Design review of a nanobody against an HTH luxR-type domain-containing protein

Target, from Gammaproteobacteria (possibly a single domain of the protein): MGNESQVITIEIIIEQYGAALWRLATTMEFDRTKCEDLYQNMLIAIWQALPKLREQIHLKAYIFRIARNRAISHLAYETNQQDKVTLDFDVPFDANPITELLVQKRQQQLLAAIQALPLGQREVIALYFEGFSYAEIAEVLQISENNVGVRISRAGSKLSEILLP

Starting nanobody, 114 residues: DVQLQESGGGLVQAGGSLRLSCAASGSIFRFFSVGWWRQAPGKEREFVARILLRSFPNLADSVKGRFTISIDSAENTLALQMNRLKPEDTAVYYCFADIDREYWGQGTQVTVSS

Co-folded model of the target and the binder:
């Protein structure tokens, strides 16, 4: 997280959260080109919200709420998004070329299983895997912690069925 | 009833290593998620590492490359290997398990001196 509101820039946010935001996008859109578009639109929305972000006490939750709302809009509508502002972003991806094929296969299995979940379960498990607490997820999604727990439990059961034959 | 017991904390110089263990009541494989969180003085508890479904590890970006999370099936324990420790790693480390809700251990103190 940045030091002061005066030093929060989109570049700092990309450095700190870009990989997590990309992973969130991949749980919502499986087509690579459309996922890159979604990720770009997440970053644009965050960039446009910078003045409000600098006023937030819970910066991480606010950033991910913006990103999540973009993902919901993306899923609800076919978005041939018009480029109104183009920021020069590097799409973060697993740049570890020494990753073994078995590790890559297992990560792809997990991603595919998450993508098969109903949206409400998918979004909680995506945040959960990134290390968000129940309270943080509740803040991002604007639901109760009890509701987060129910959705995680259901997601866990479904993922177990898919991944642990 | 879920019982989690951490061990392996202590004092170590910067650059050193520690290995934390967490023993669970019953099989550790019954949990959807097992992992580690930590809380430094005056800060909120923060995620360190987890394993989903015994097979899918994830570590916080701040510890990737330095920490490794694993399950020892023979000992029925969750382990956190912490290498190249820094003073900012000083915290109480909590074992965490999740099956139908979050369960927490009592915590073990890790102190990294400069």
């Amino acid at each position: 997280m940045g030091n002061e509101s005066q030093v929060i820039t989109i570049e700092i946010i990309i450095e700190q959260y870009g990989a997590a935001l990309w992973r969130l996008a991949t749980t919502m859109e499986f087509d690579r080109t459309k996922c890159e578009d979604l990720y770009q639109n997440m970053l644009i929305a965050i960039w446009q919200a910078l003045p409000k972000l600098r006023e937030q006490i819970h910066l991480k939750a606010y950033i991910f709420r913006i990103a999540r709302n973009r993902a919901i809009s993306h899923l609800a509508y076919e978005t041939n998004q018009q480029d109104k502002v183009t920021l020069d972003f590097d799409v973060p991806f697993d740049a570890n070329p020494i990753t073994e094929l078995l590790v890559q296969k297992r990560q792809q299995q997990l991603l595919a299983a998450i993508q098969a979940l109903p949206l409400g379960q998918r979004e909680v498990i995506a945040l959960y895997f990134e290390g968000f607490s129940y309270a943080e997820i509740a803040e991002v999604l604007q639901i109760s912690e009890n509701n987060v727990g129910v959705r995680i439990s259901r997601a866990g059961s479904k993922l177990s069925e898919i991944l642990l034959p | 009833d879920v019982q989690l017991q951490e061990s392996g904390g202590g004092l170590v110089q910067a650059g050193g290593s520690l290995r934390l263990s967490c023993a669970a009541s019953g099989s550790i494989f019954r949990f959807f998620s097992v992992g580690w969180w930590r809380q430094a003085p005056g800060k909120e508890r923060e995620f360190v590492a987890r394993i989903l479904l015994r097979s899918f590890p994830n570590l916080a970006d701040s510890v990737k490359g330095r920490f490794t999370i694993s399950i020892d099936s023979a000992e029925n324990t969750l382990a956190l290997q912490m290498n190249r420790l820094k003073p900012e790693d000083t915290a109480v480390y909590y074992c965490f398990a999740d099956i139908d809700r979050e369960y927490w251990g009592q915590g073990t103190q890790v102190t990294v001196s400069s």

The site was mostly helical. Target Y128 and F129 lay against the binder's CDR loops, target L110, L159 and L163 offered a hydrophobic surface to CDR2, and target Y134 faced CDR3. The binder's framework covered a target loop containing G131 and S133. Numbering is sequential along each chain and follows no antibody scheme. All structures and binding outcomes were computed, not measured.

Round 1. The substitution L53→Y replaced a CDR2 leucine that rested against target L159 and S160. Following this change, the binder was predicted to bind more weakly, and the starting design remained the current lead. Y53 lay against target L110 and F129 instead, and the pose shifted, bringing binder F56 to target Y128 and binder D100 to target L102. In this sequence background, the larger ring apparently favored a different, poorer placement.

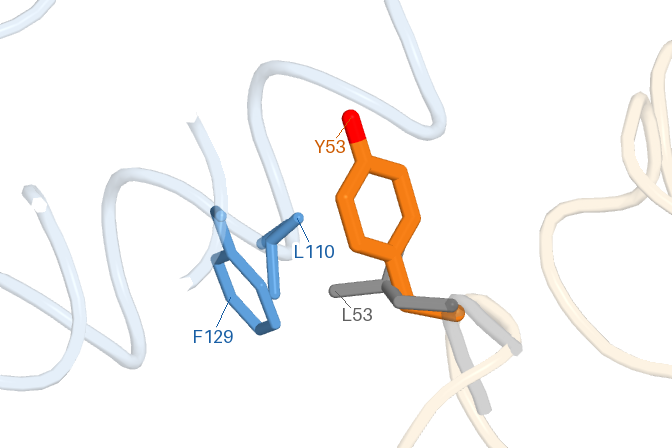
L53→Y near target L110 and F129, with the old binder laid onto the new pose, the old side chain gray, the new one orange and target residues blue. Throughout, dashed lines are the polar contacts of just the one model drawn; a bond that most other predictions lack is treated as absent in the text.

Round 2. N58→Y in CDR2 was paired with D98→S in CDR3. N58 had hydrogen-bonded to the backbone of target F129, and D98 to target Y128 and Y134. The predicted effect was strongly unfavorable for binding, and neither was kept. In a shifted pose, Y58 touched target F129 without the hydrogen bond, and S98 bonded only to target Y128. Losing these polar anchors probably mattered, though the cost could not be divided between them.

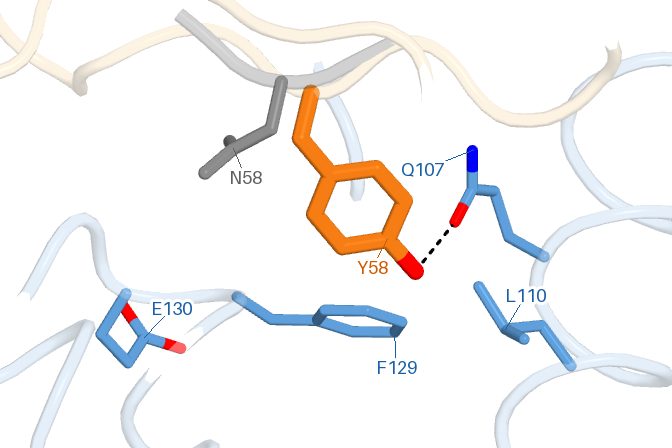
N58→Y with target Q107, L110, F129 and E130.

Round 3. R50→G removed a CDR2 arginine that lay against target Y128 and hydrogen-bonded to its backbone and side chain. The models suggested that this left binding about unchanged, and the current lead kept R50. G50 made no consistent contact with the target. The contacts did not explain why so well-connected a side chain could be lost so cheaply.

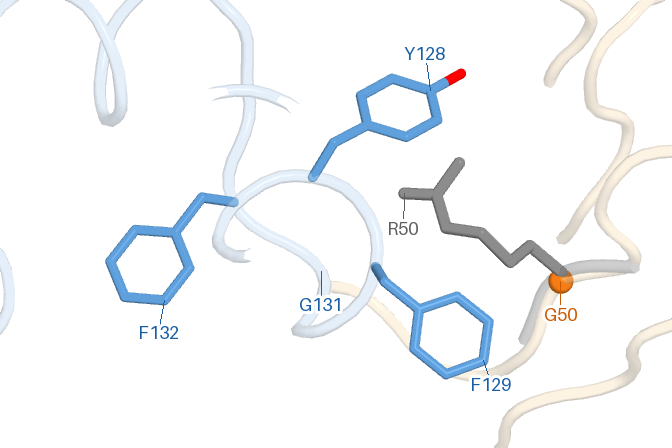
R50→G with target Y128, F129, G131 and F132.

Round 4. S33→V in CDR1 came with L52→D in CDR2. S33 had hydrogen-bonded to target Y128, while L52 leaned on target Y128 and F129. With both substitutions, the binder was predicted to bind far more weakly, and the pair was dropped. No reliable pose emerged. Valine lacks serine's hydroxyl, and aspartate would put a charge against aromatic rings, so either could have been responsible.

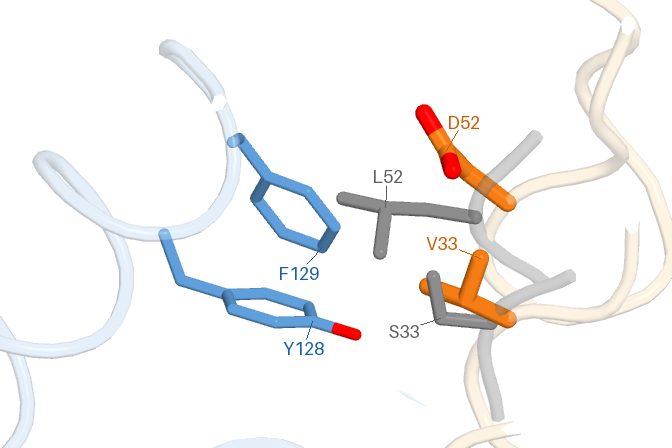
S33→V and L52→D with target Y128 and F129.

Round 5. F96→Q replaced a CDR3 phenylalanine that sat against target Y128. The computed effect was favorable for binding, and this variant became the current lead. Q96 only grazed target Y128, while the backbone of binder S55 gained a hydrogen bond to target R106. A flexible polar side chain may have suited the surroundings of the tyrosine better than a rigid ring, letting the binder settle elsewhere.

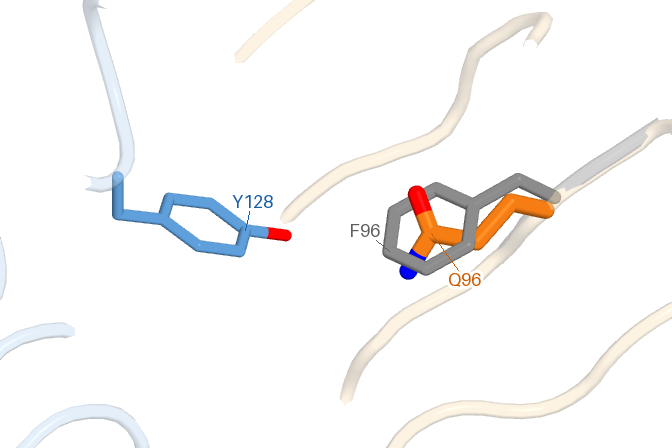
F96→Q beside target Y128.

Round 6. S33→D in CDR1 was combined with D100→G in CDR3. S33 had touched and hydrogen-bonded to target Y128, whereas D100 merely brushed target S153. The prediction was that these weakened binding greatly, so both were discarded. The complex was too uncertain to read contacts from. Burying a carboxylate beside target Y128 could have been costly, and glycine could have loosened CDR3.

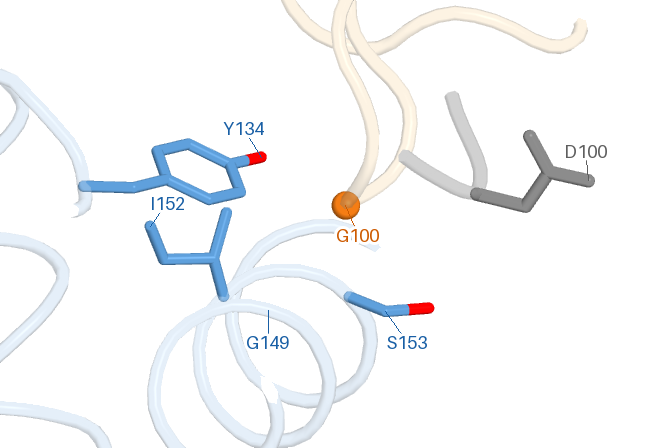
D100→G with target Y134, G149, I152 and S153.

Round 7. D100→Y and R101→T changed adjacent CDR3 residues that made only glancing contact with target S153 and Y134, respectively. Following these substitutions, modelled binding was far weaker, and the current lead stood. The binder could not be placed with confidence. The faint original contacts did not account for such a loss, although these charged residues may have helped shape the loop.

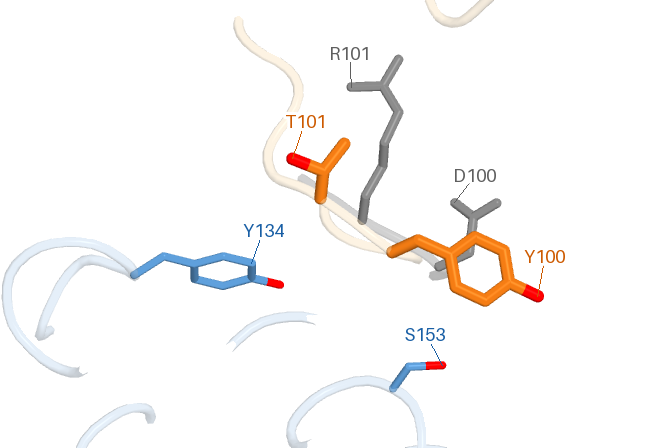
D100→Y and R101→T with target Y134 and S153.

Round 8. R50→W in CDR2 accompanied R101→V in CDR3. R50 had lain against target Y128 and bonded to its backbone, while R101 skimmed target Y134. The expected effect on binding was very unfavorable, and neither was retained. There was no dependable pose. Since removing the R50 side chain had been tolerated earlier, tryptophan's bulk or the change at binder position 101 seemed a likelier cause than the missing hydrogen bond.

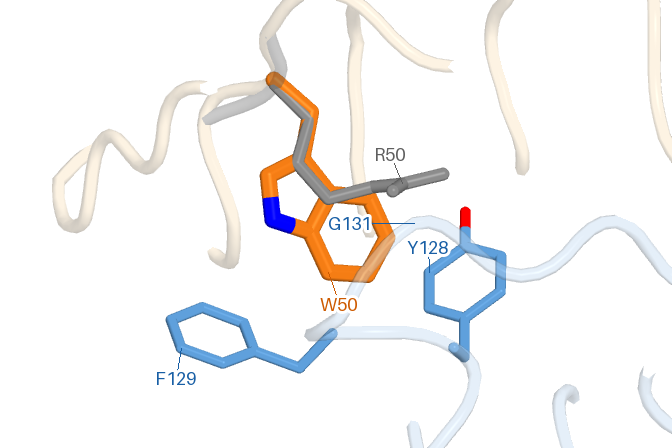
R50→W laid onto the earlier design's pose, with target Y128, F129 and G131.

Round 9. F56→Y in CDR2 was made together with D98→Q in CDR3. F56 had rested on target L110 and L163, and D98 had hydrogen-bonded to target Y128 and Y134. The models indicated that the pair strengthened binding, and both joined Q96 in the current lead. Y56 kept the leucine contacts and also reached target R106, while Q98 lay against target Y128 and I152 and bonded to target Y134. Binder R50 regained a hydrogen bond to target Y128, but binder L52 lost contact with that ring and binder S55 lost its bond to target R106. Tyrosine plausibly suited a hydrophobic patch with a polar rim, though this round alone could not assign credit.

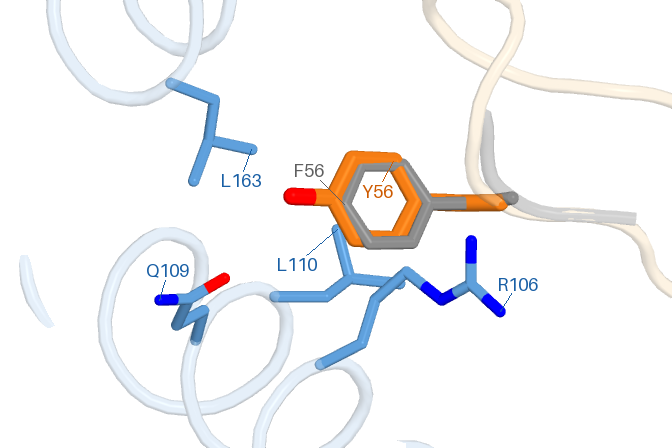
F56→Y with target R106, Q109, L110 and L163.

Round 10. F32→W in CDR1 was paired with E102→Q in CDR3. F32 had contacted target I125, Y128, G156 and L159, and E102 had lain against target Y134. Afterward the binder was predicted to bind about as strongly as before, and the pair was not adopted. W32 exchanged target L159 for I152, and Q102 stayed on target Y134. Binder Q98 lost its packing against target Y128 and I152, so the larger ring may simply have taken over surface already covered.

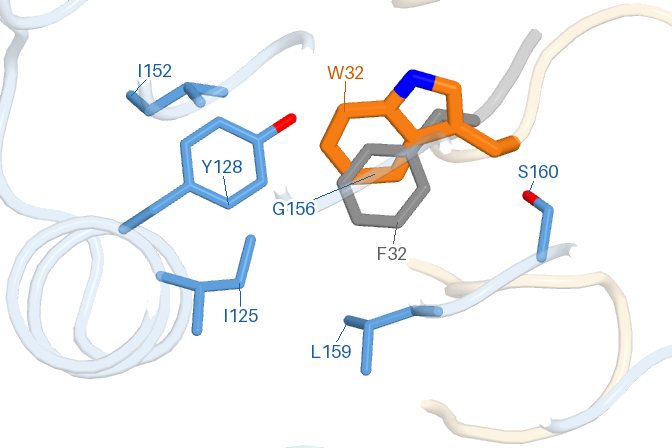
F32→W with target I125, Y128, I152, G156, L159 and S160.

Round 11. R54→L and Y56→R both fell in CDR2. R54 had no lasting target contact, while Y56 sat against target R106, L110 and L163. The computed effect was severely unfavorable for binding, and the current lead was unchanged. No trustworthy placement was found. R56 would have brought a positive charge near target R106 and taken a ring off the leucines, a plausible cause, although R54→L could have contributed.

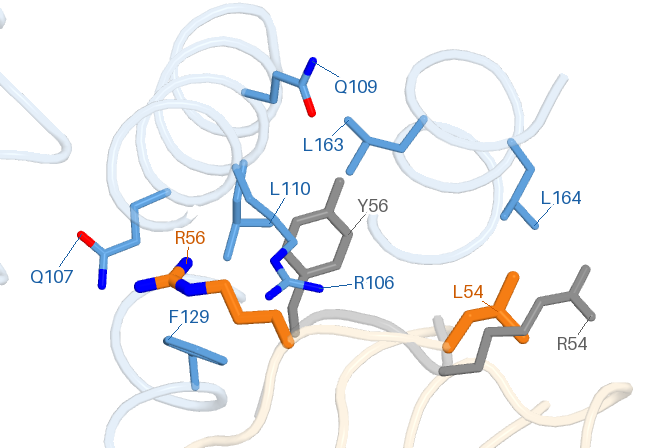
R54→L and Y56→R laid onto the earlier design's pose, with target residues including R106, L110, F129 and L163.

Round 12. Q98→D restored the original CDR3 aspartate, replacing a glutamine that touched target Y128 and I152 and bonded to target Y134. The prediction was that this left binding essentially unchanged, and Q98 stayed. D98 hydrogen-bonded to both tyrosines, binder S55 regained its bond to target R106, and binder R50 lost one to target Y128. Either residue apparently served here, which pointed to F56→Y as the main source of the gain in round 9.

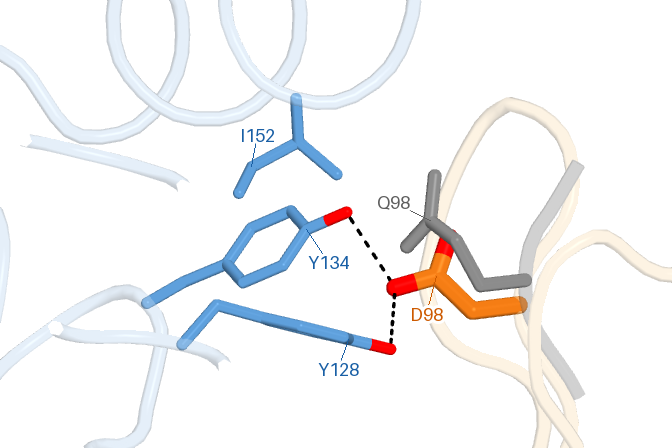
Q98→D with target Y128, Y134 and I152.

Round 13. S55→Q lengthened a CDR2 residue that only just reached target R106. Following the substitution, predicted binding was about as strong as before, and the current lead kept serine. Q55 brushed target R106, L163 and L164 without settling against any of them. The side chain probably lay too near the edge of the interface to add much.

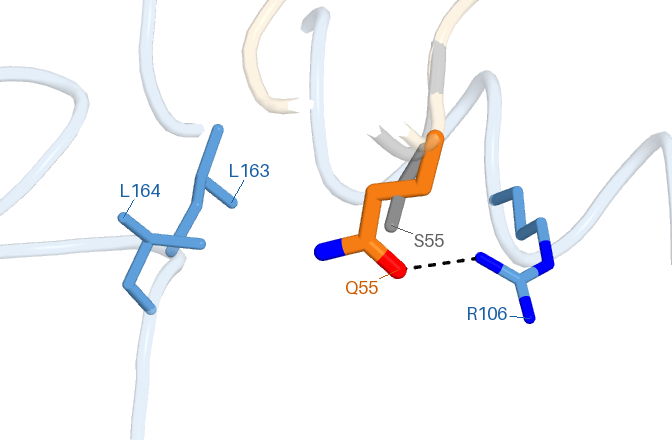
S55→Q with target R106, L163 and L164.

Round 14. Y56→D replaced the CDR2 ring that covered target R106, L110 and L163. The modelled effect was strongly unfavorable for binding, and Y56 was retained. D56 contacted target Q107 instead. Binder F32 lost target L159 and binder R50 lost a bond to target Y128, while binder L52 reached target L110 and binder Q96 bonded to target Y128. This single substitution suggested that covering the leucines mattered more than offering an opposite charge to target R106.

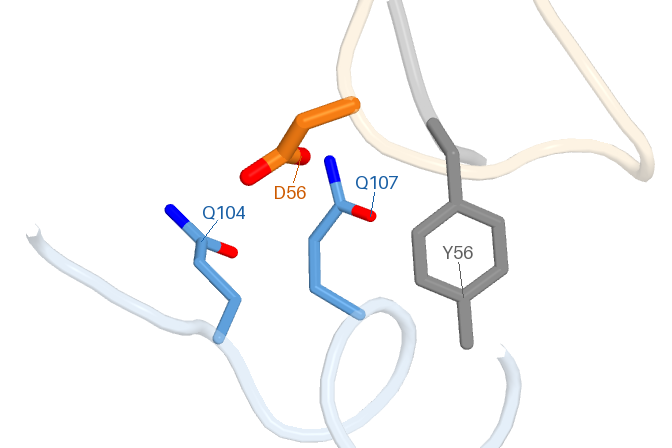
Y56→D with target Q104 and Q107, the old binder laid onto the new pose.

Round 15. F32→L in CDR1 came with I99→K in CDR3. F32 had lain against target I125, Y128, G156 and L159, and I99 had grazed target S153. The models suggested that binding was left much the same, and neither was carried forward. L32 kept only target G156, and K99 remained marginal. Binder S33 no longer pressed against target Y128, while binder L52 gained target L110. That gain may have compensated in part, but the contacts did not fully explain the tolerance.

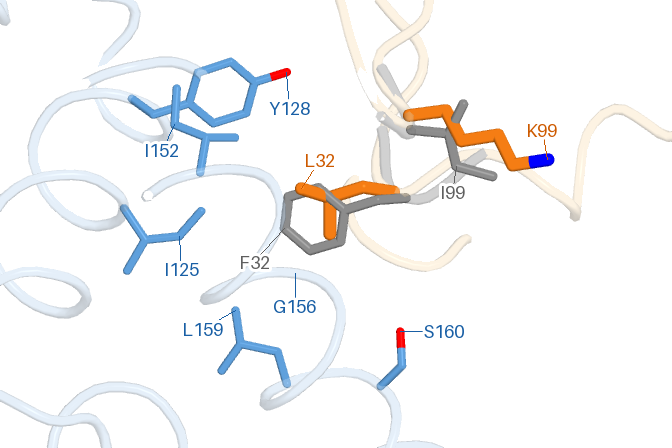
F32→L and I99→K with target I125, Y128, I152, G156, L159 and S160.

Round 16. F32→W in CDR1 was combined with L53→Y in CDR2. F32 had contacted target I125, Y128, G156 and L159, and L53 had lain along target L159, S160, L163 and L164. Following both substitutions, the binder was predicted to bind more strongly and became the current lead. W32 touched target I125, Y128, F129, I152 and G156. Y53 kept the leucine's contacts and added a hydrogen bond to the backbone of target G156. Binder Q96 now bonded to target Y128, binder S33 let go of that residue, and binder R50 traded its bond to the same side chain for one to the backbone of target F129. Unlike in round 1, Y53 stayed on the leucine's patch, perhaps held there by W32 or the substitutions adopted since. Neither change was tested alone in this background, so the credit belonged to the pair.

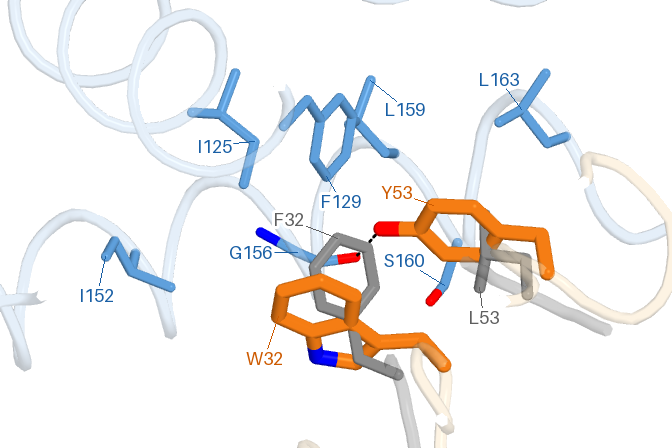
F32→W and L53→Y with target I125, F129, I152, G156, L159, S160 and L163.

The best design was that of round 16, carrying F32→W, L53→Y, F56→Y, F96→Q and D98→Q. It was predicted to bind far better than the start, with a confidently modelled interface.

Final sequence: DVQLQESGGGLVQAGGSLRLSCAASGSIFRFWSVGWWRQAPGKEREFVARILYRSYPNLADSVKGRFTISIDSAENTLALQMNRLKPEDTAVYYCQAQIDREYWGQGTQVTVSS

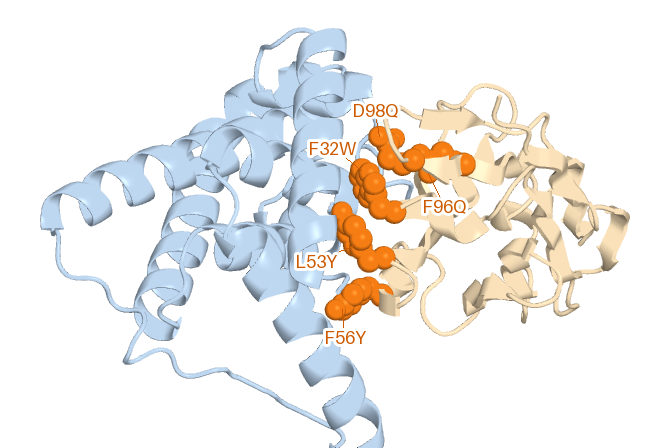
The whole final complex, with the target pale blue, the binder pale orange and side chains that differ from the start shown as orange spheres.

The predictions favored aromatic cover for the target's hydrophobic helical surfaces. The clearest case was binder position 56, where tyrosine lay across target R106, L110 and L163. Binder W32, near target I125 and Y128, and binder Y53, along target L159 to L164, were favored together, although neither had helped in its earlier setting.

Around target Y128 and Y134, the models preferred polar partners: glutamine over phenylalanine at binder position 96, and glutamine or aspartate at 98. The final interface also kept binder L52 against target F129, binder N58 bonded to that residue's backbone, and framework W37 and F47 on the target loop. Binder position 50 tolerated glycine, and 55 tolerated glutamine.

The predictions argued most directly against aspartate at binder position 56. They also disfavored pairs that put a charge at binder position 33, 52 or 56, placed a large ring at 50 or 58, or replaced D100 or R101, though none of those substitutions was isolated.